# A nanobody against a tetracyclin repressor-like protein

The starting design is a nanobody that sits on a largely helical surface of a tetracyclin repressor-like C-terminal domain-containing protein from Actinomycetes. All structures and effects on binding here are computed predictions, not laboratory measurements.

Target sequence: MPRREEPSRGILDPVAKMLRLPFGTPEFIDRIVTGGVNQVGRRTLRMLITTWDAAGGGPFAASALASTGMAKTAETVQSMFIGPVFGPLLKMLGADKVALRASLCASQLVGLGIMRYGIRSEPLHSMPVDALVDAIGPTMQRYLVGDITGDGRRPTQAARGWSSRPT

Starting nanobody: QVQLVESGGGLVQAGGSLRLSCAASGFTFSNYALRWYRQAPGKEREWVAAINGGTGAAYYADSVKGRFTISRDNAKNTVYLQMNSLKPEDTAVYYCNVIELWGELDSEEYWGQGTQVTVSA

Modelled complex:
Amino acid sequence: MPRREEPSRGILDPVAKMLRLPFGTPEFIDRIVTGGVNQVGRRTLRMLITTWDAAGGGPFAASALASTGMAKTAETVQSMFIGPVFGPLLKMLGADKVALRASLCASQLVGLGIMRYGIRSEPLHSMPVDALVDAIGPTMQRYLVGDITGDGRRPTQAARGWSSRPT
Amino acid sequence: QVQLVESGGGLVQAGGSLRLSCAASGFTFSNYALRWYRQAPGKEREWVAAINGGTGAAYYADSVKGRFTISRDNAKNTVYLQMNSLKPEDTAVYYCNVIELWGELDSEEYWGQGTQVTVSA
Repeated sequence: MPRREEPSRGILDPVAKMLRLPFGTPEFIDRIVTGGVNQVGRRTLRMLITTWDAAGGGPFAASALASTGMAKTAETVQSMFIGPVFGPLLKMLGADKVALRASLCASQLVGLGIMRYGIRSEPLHSMPVDALVDAIGPTMQRYLVGDITGDGRRPTQAARGWSSRPT
Repeated sequence: QVQLVESGGGLVQAGGSLRLSCAASGFTFSNYALRWYRQAPGKEREWVAAINGGTGAAYYADSVKGRFTISRDNAKNTVYLQMNSLKPEDTAVYYCNVIELWGELDSEEYWGQGTQVTVSA
């Protein structure tokens, strides 16, 4: 029963662990929100991609996936981002449906991370950060503050069923 | 227990200024988002501004950016909303709200009773 000794943090191997940024800290959240609601999706994505590029793919690196497996990698990335990063970010933004929006944001990051760093699929593997942010940033923006129901409602404005907050 | 009490509302002419206060008790600001919302008659409640209670970082809805300033004083346990260049469309009941940032995703929100702001043309 090797549970007492956790020899591998697998997804966050020694290199990724040493380069682990203070995700889920007040300072990290503040850097994202300081620029305001406009382009918050782009800022979030840029900070994450530049961090992961500098860390050799972080939890998604091919060596981490080989030692830990896809499911554990996805689980760890979700636990790192849904509660500690996207929860506080969405609450600062006044967003509705915080759990859903956080999950959508995490799903986008897991998909991108696996393709870019784990599988190393072109063109995503070699795509410059600015180009990724241009391509995916609008999607992150929609997840964070936009209409995610697909029926034209404004979720960060008036939305049916949750729009009244006092009581 | 968390309690929030707003004050500072009133009647003001367009172009005027008001400062709202929200006296808070029952928690410390450092792990909370401190927020202002407003609700005009017959409309949905809308978010206006938020401030990180620990760091003081603030941001605003586009409709009020440049005119409104949110701030807080941790020693007095009070959140403020300075409203300048007021317009008739700013007429609403303004609510103070707090939520724990690093709690569960659906952490309990706490609301004040609201303070009326009326901006005459």

Numbering runs sequentially along each chain, without an antibody scheme. The binder's CDR2 loop lies against target D30, V33, M92 and L93. Its CDR3 covers target P88 and K91 and reaches I82, V98 and A99, while R35 in CDR1 hydrogen-bonds to the backbone of target K91. Substitutions are always in the binder, and each candidate is built on, and compared with, the best design so far.

## The CDR3 tip and the CDR2 flank

The first candidate carries W102I and E104T in CDR3. Predicted binding is weaker. The broad tryptophan ring rests on target T25, P26 and P88, whereas the smaller isoleucine finds no lasting partner. T104 keeps the backbone hydrogen bond to target K91, but the pose shifts and binder Y59 loses its packing against target L93.

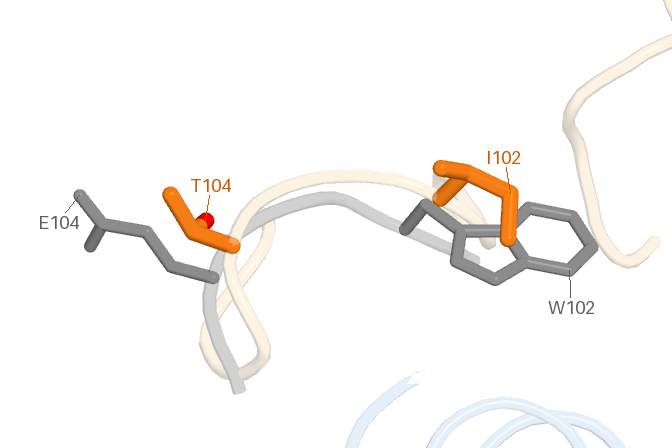
W102I and E104T, with old side chains gray and new ones orange; target residues, blue in these close-ups, are too distant to appear here. Throughout, dashed lines are the polar contacts of just the one model drawn; the description keeps to bonds found in a majority of the models.

Pairing A33G in CDR1 with Y59H in CDR2 is far inferior by the score, and no reliable pose emerges. Binder A33 only grazes target M92, but Y59 lies against target V33, M92 and L93 and hydrogen-bonds to the backbone of the last two. Histidine may fill that space poorly, or glycine may loosen CDR1.

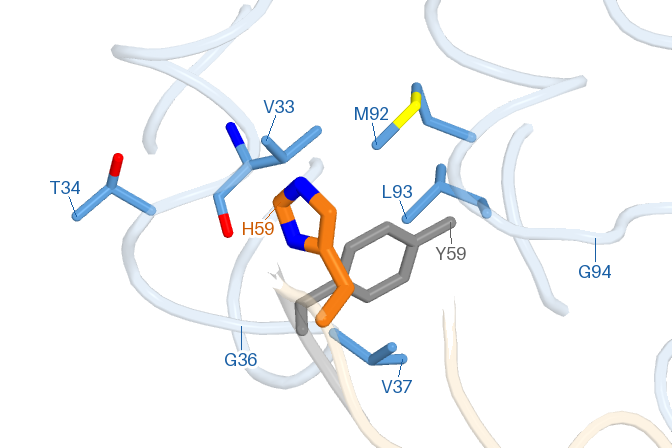
Y59H overlaid on the earlier pose, near target V33, M92 and L93.

With N52S in CDR2 and L105R in CDR3, predicted binding is much weaker. N52 hydrogen-bonds to target D30 and touches M92, while L105 nestles against target I82, V98 and A99, a nonpolar patch that probably suits a charge badly. The nanobody docks differently, with S52 against target D96 and R105 lacking a stable contact.

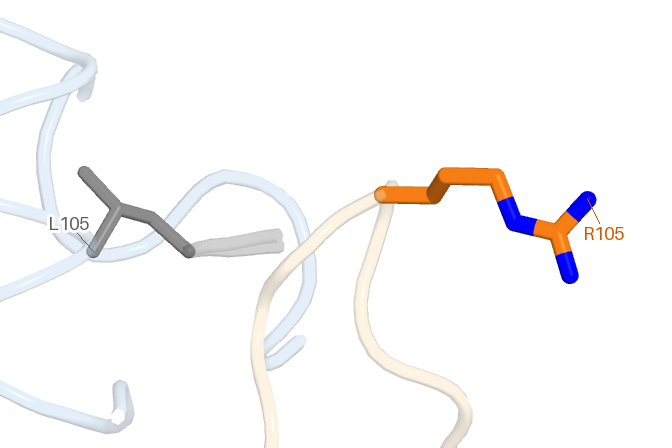
L105R, with no target residue near enough to draw.

Three CDR3 substitutions, I99L, L101F and W102L, are together expected to hurt badly. The original side chains cover target K91 (I99), P88 and M92 (L101), and T25, P26 and P88 (W102). All the replacements are hydrophobic, yet the complex cannot be placed with confidence, which suggests that shape matters too.

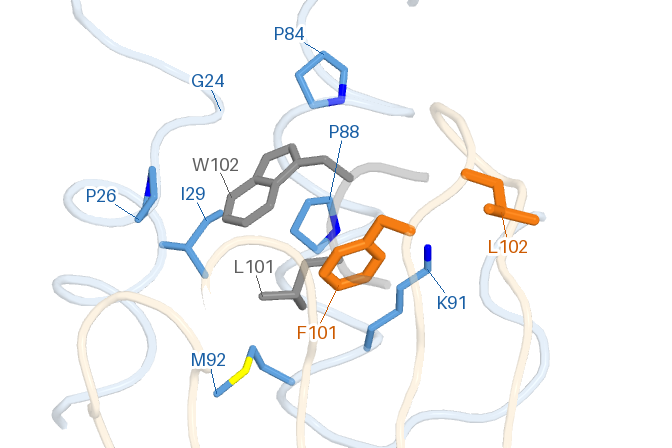
L101F and W102L overlaid on the earlier pose, near target P26, P88 and M92.

## Around target D30, K91 and M92

The next candidate combines R35M, N52D and I99P. It is far inferior by the score and has no dependable pose. Methionine cannot make arginine's hydrogen bond to the target K91 backbone, aspartate would face the like charge of target D30, and proline constrains CDR3 where I99 leans on target K91. Any of these could be responsible.

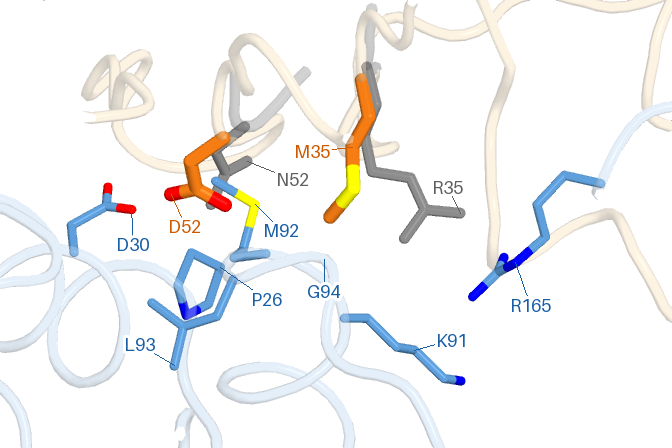
N52D and R35M overlaid on the earlier pose, near target D30, K91 and M92.

R35P with N52F makes predicted binding much weaker. In a shifted pose, F52 touches target P26, I29, D30 and M92, and binder P35 and W47 meet target W162. However, the hydrogen bonds from both substituted positions disappear, as does the packing of binder A57 on target D30 and Y59 on target L93. The new nonpolar contacts apparently do not repay those losses.

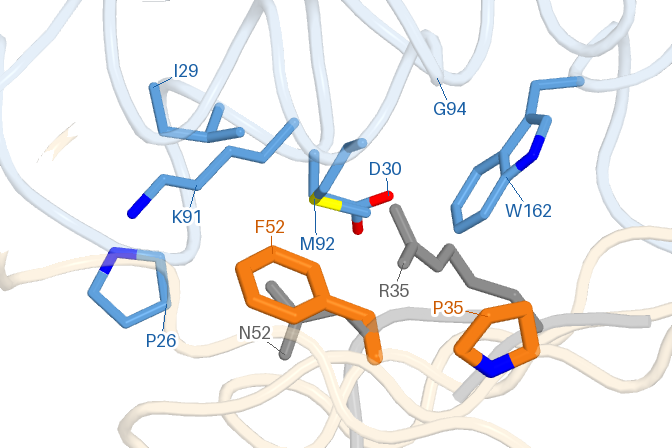
N52F and R35P among target P26, D30, K91, M92 and W162.

A large loss in predicted binding follows N52I with L101F, and the placement becomes uncertain. Isoleucine has no side-chain donor for target D30, and phenylalanine may crowd the spot where leucine fits against target P88 and M92.

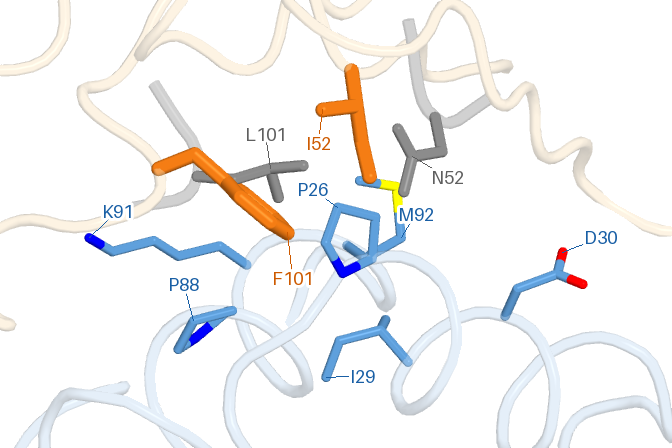
L101F and N52I near target D30, P88 and M92.

T55L in CDR2 and G103D in CDR3 are expected to hurt. Leucine gives up threonine's hydrogen bond to target D30 and lies against target P26 and E27 instead. G103 only brushes target K91, and the aspartate forms no lasting contact despite its complementary charge.

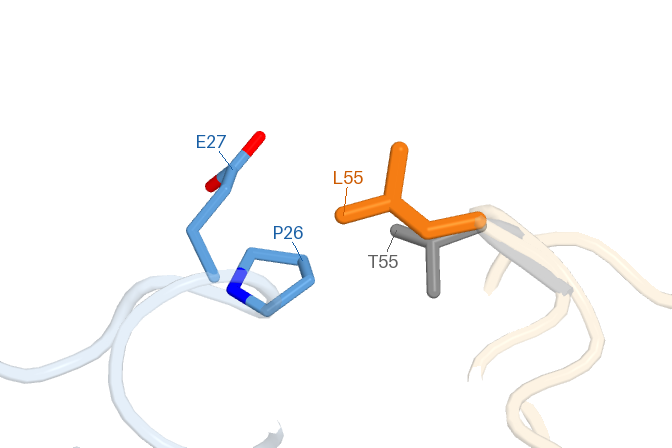
T55L beside target P26 and E27.

The candidate bearing Y59K, L101I and G103E is far inferior by the score, with no trustworthy pose. Lysine replaces the ring beside target V33, M92 and L93, isoleucine changes the branching against target P88 and M92, and glutamate removes a flexible glycine near target K91. Their effects cannot be separated.

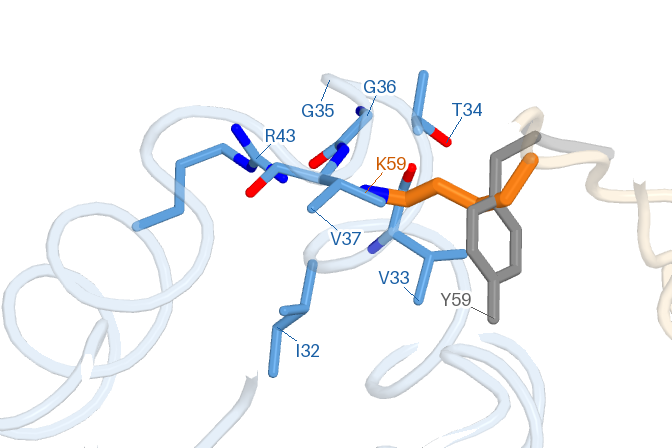
Y59K overlaid on the earlier pose, near target V33, G36 and V37.

Under I51L and L101R, predicted binding is much weaker and no convincing complex forms. I51, in CDR2, has only marginal contact with target M92. The likelier cause is arginine, which would put a charge against nonpolar target P88 and M92, close to the positive K91.

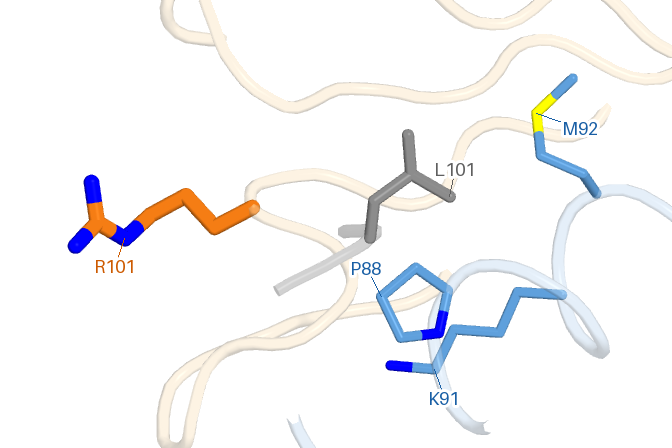
L101R overlaid on the earlier pose, near target P88, K91 and M92.

## CDR2 beside target D30 and V33

Two CDR2 substitutions, A57K and Y59D, make predicted binding stronger, and this candidate becomes the best design so far. K57 lies against target D30 as alanine did, now perhaps with a helpful charge attraction. D59 retains only the contact with target V33, while framework residue W47 gains one with target L93. Tyrosine's hydrogen bonds are thus dispensable here, although neither substitution can be credited alone.

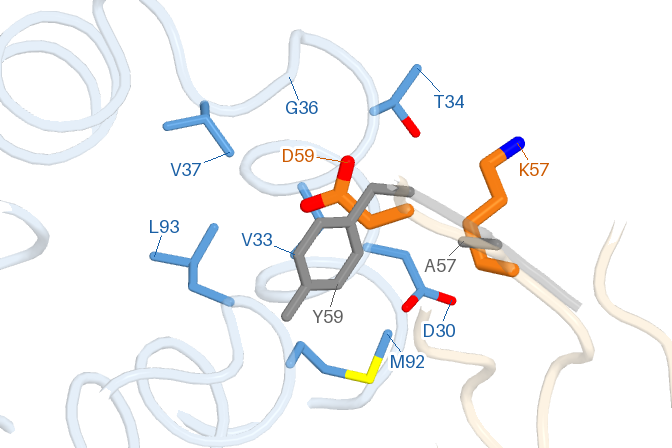
Y59D and A57K near target D30, V33, M92 and L93.

On that background, T55S with W102I is expected to hurt severely, and the pose is no longer dependable. Serine keeps a hydroxyl that could reach target D30, but isoleucine gives up the ring that spans target G24, T25, P26 and P88. This design may still depend on that packing.

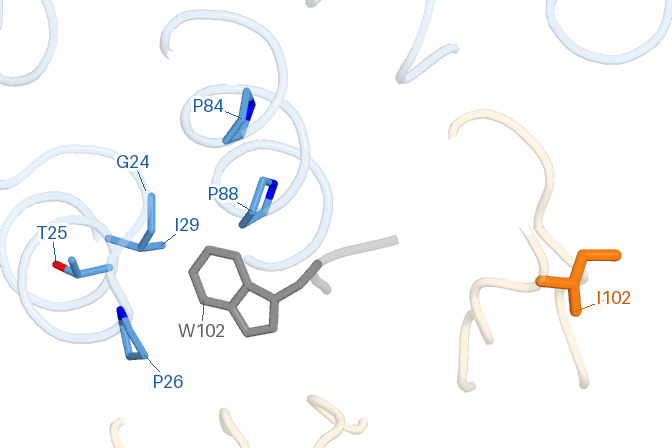
W102I overlaid on the earlier pose, near target G24, T25, P26 and P88.

The combination of L34I, T55S and D59I is superior by the score, and all three are carried forward. As the pose shifts, I59 extends aspartate's contact with target V33 to G36, V37 and M92, a plausible gain on a nonpolar surface. S55 preserves the hydrogen bond to target D30. Position 34, in CDR1, has no stable target contact before or after.

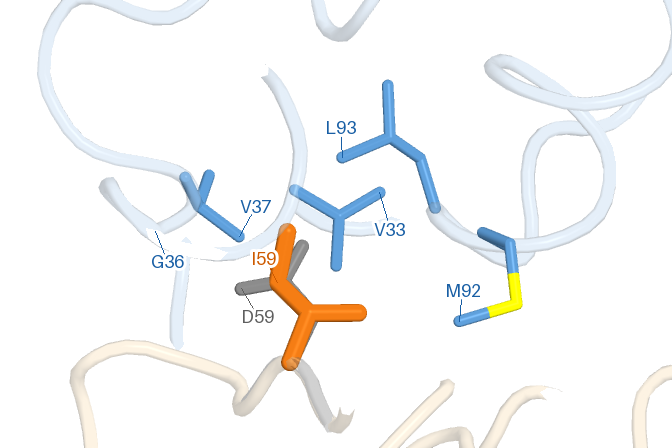
D59I among target V33, G36, V37, M92 and L93.

## CDR3 and target K91

W102I and E104T, the first candidate's pair, now go into the best design so far. Predicted binding is stronger, and both are kept. Again the pose shifts, isoleucine abandons tryptophan's contacts (here target T25, P26, I29 and P88), and T104 retains the backbone hydrogen bond to target K91. These contacts do not explain the reversal, though the remodelled CDR2 may support the shifted pose better.

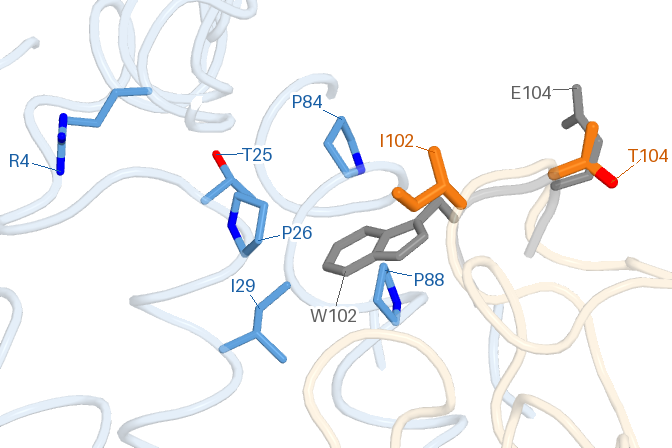
W102I and E104T near target T25, P26, I29 and P88.

Introducing I99F, E100K and L105E is expected to hurt greatly and leaves the docking unresolved. Phenylalanine adds bulk where I99 meets target K91. E100 bonds to that lysine through its backbone, but reversing its charge could bring repulsion. Glutamate at 105 would set a charge against nonpolar target I82 and A99.

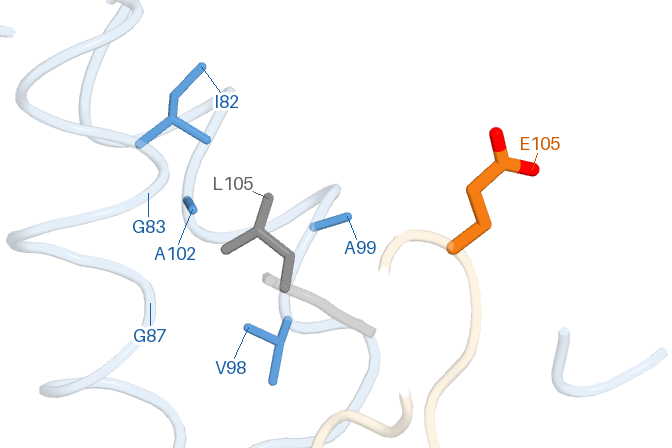
L105E overlaid on the earlier pose, near target I82, V98 and A99.

T104R with S107H is far inferior by the score. T104 hydrogen-bonds to target K91 through its backbone, and S107 bonds to the same lysine. Neither larger replacement holds on to the target, and in the shifted pose binder N52 also loses its hydrogen bond to target D30.

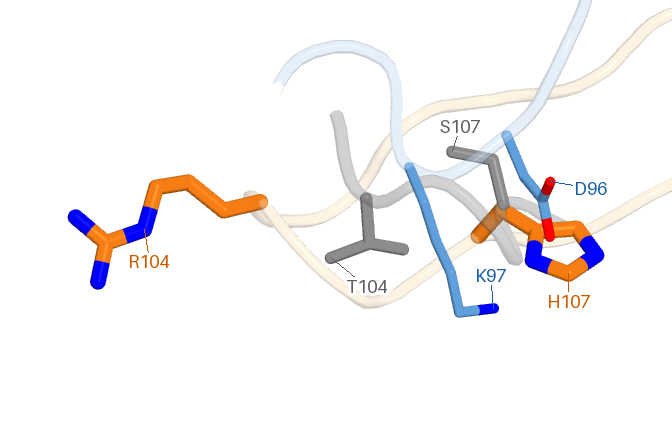
S107H and T104R near target D96 and K97.

With R35K and L101G, predicted binding is much weaker and no credible pose remains. Lysine keeps the charge but may not reproduce arginine's bond to the target K91 backbone. Glycine removes the side chain covering target P88 and M92.

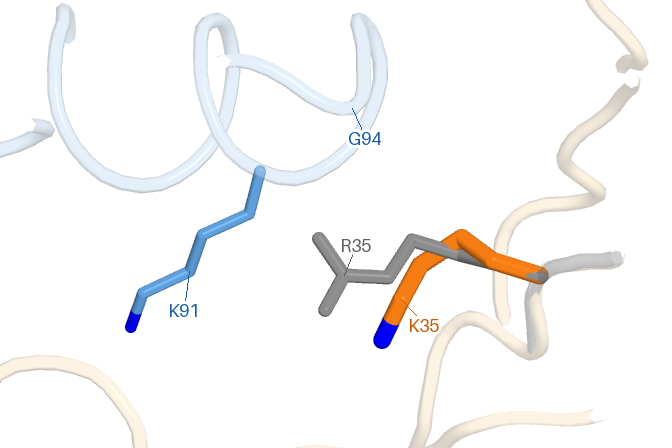
R35K overlaid on the earlier pose, near target K91 and G94.

## What this target wants from a binder

The best design overall carries L34I, T55S, A57K, Y59I, W102I and E104T. It is far superior to the start by the score, and its interface is predicted with confidence.

Final nanobody: QVQLVESGGGLVQAGGSLRLSCAASGFTFSNYAIRWYRQAPGKEREWVAAINGGSGKAIYADSVKGRFTISRDNAKNTVYLQMNSLKPEDTAVYYCNVIELIGTLDSEEYWGQGTQVTVSA

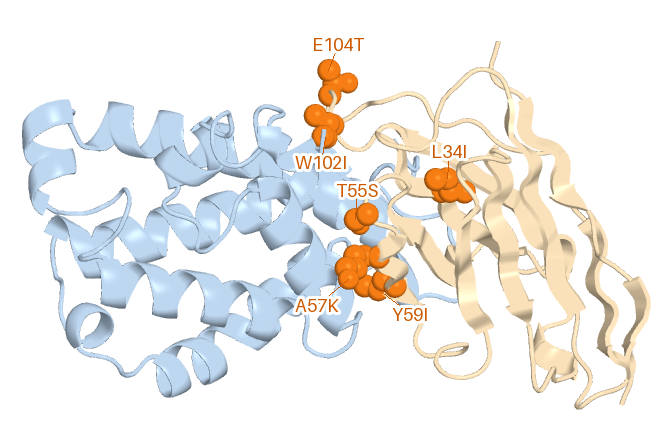
The final complex, with the target pale blue, the binder pale orange and the side chains that differ from the start as orange spheres.

The predictions favor two polar anchors. Target K91 takes hydrogen bonds from binder R35, S107 and the backbone at 100 and 104, with I99 alongside. Target D30 is served by binder N52, a small hydroxyl side chain at 55 and a neighboring lysine at 57.

Around these anchors, the predictions favor closely fitting nonpolar side chains: binder I59 on target V33, G36, V37 and M92; W47 on target V37, L93 and G94; A50 on target M92; L101 on target P88 and M92; and L105 on target I82 and A99. A large ring at 102 appears dispensable only in the later background.

The changes to avoid are replacing binder R35, N52 or L101, putting a charge at 105, and adding bulk at 104 and 107. Every candidate that does so has much weaker predicted binding, though each carries several substitutions, so the blame on any single position remains an inference.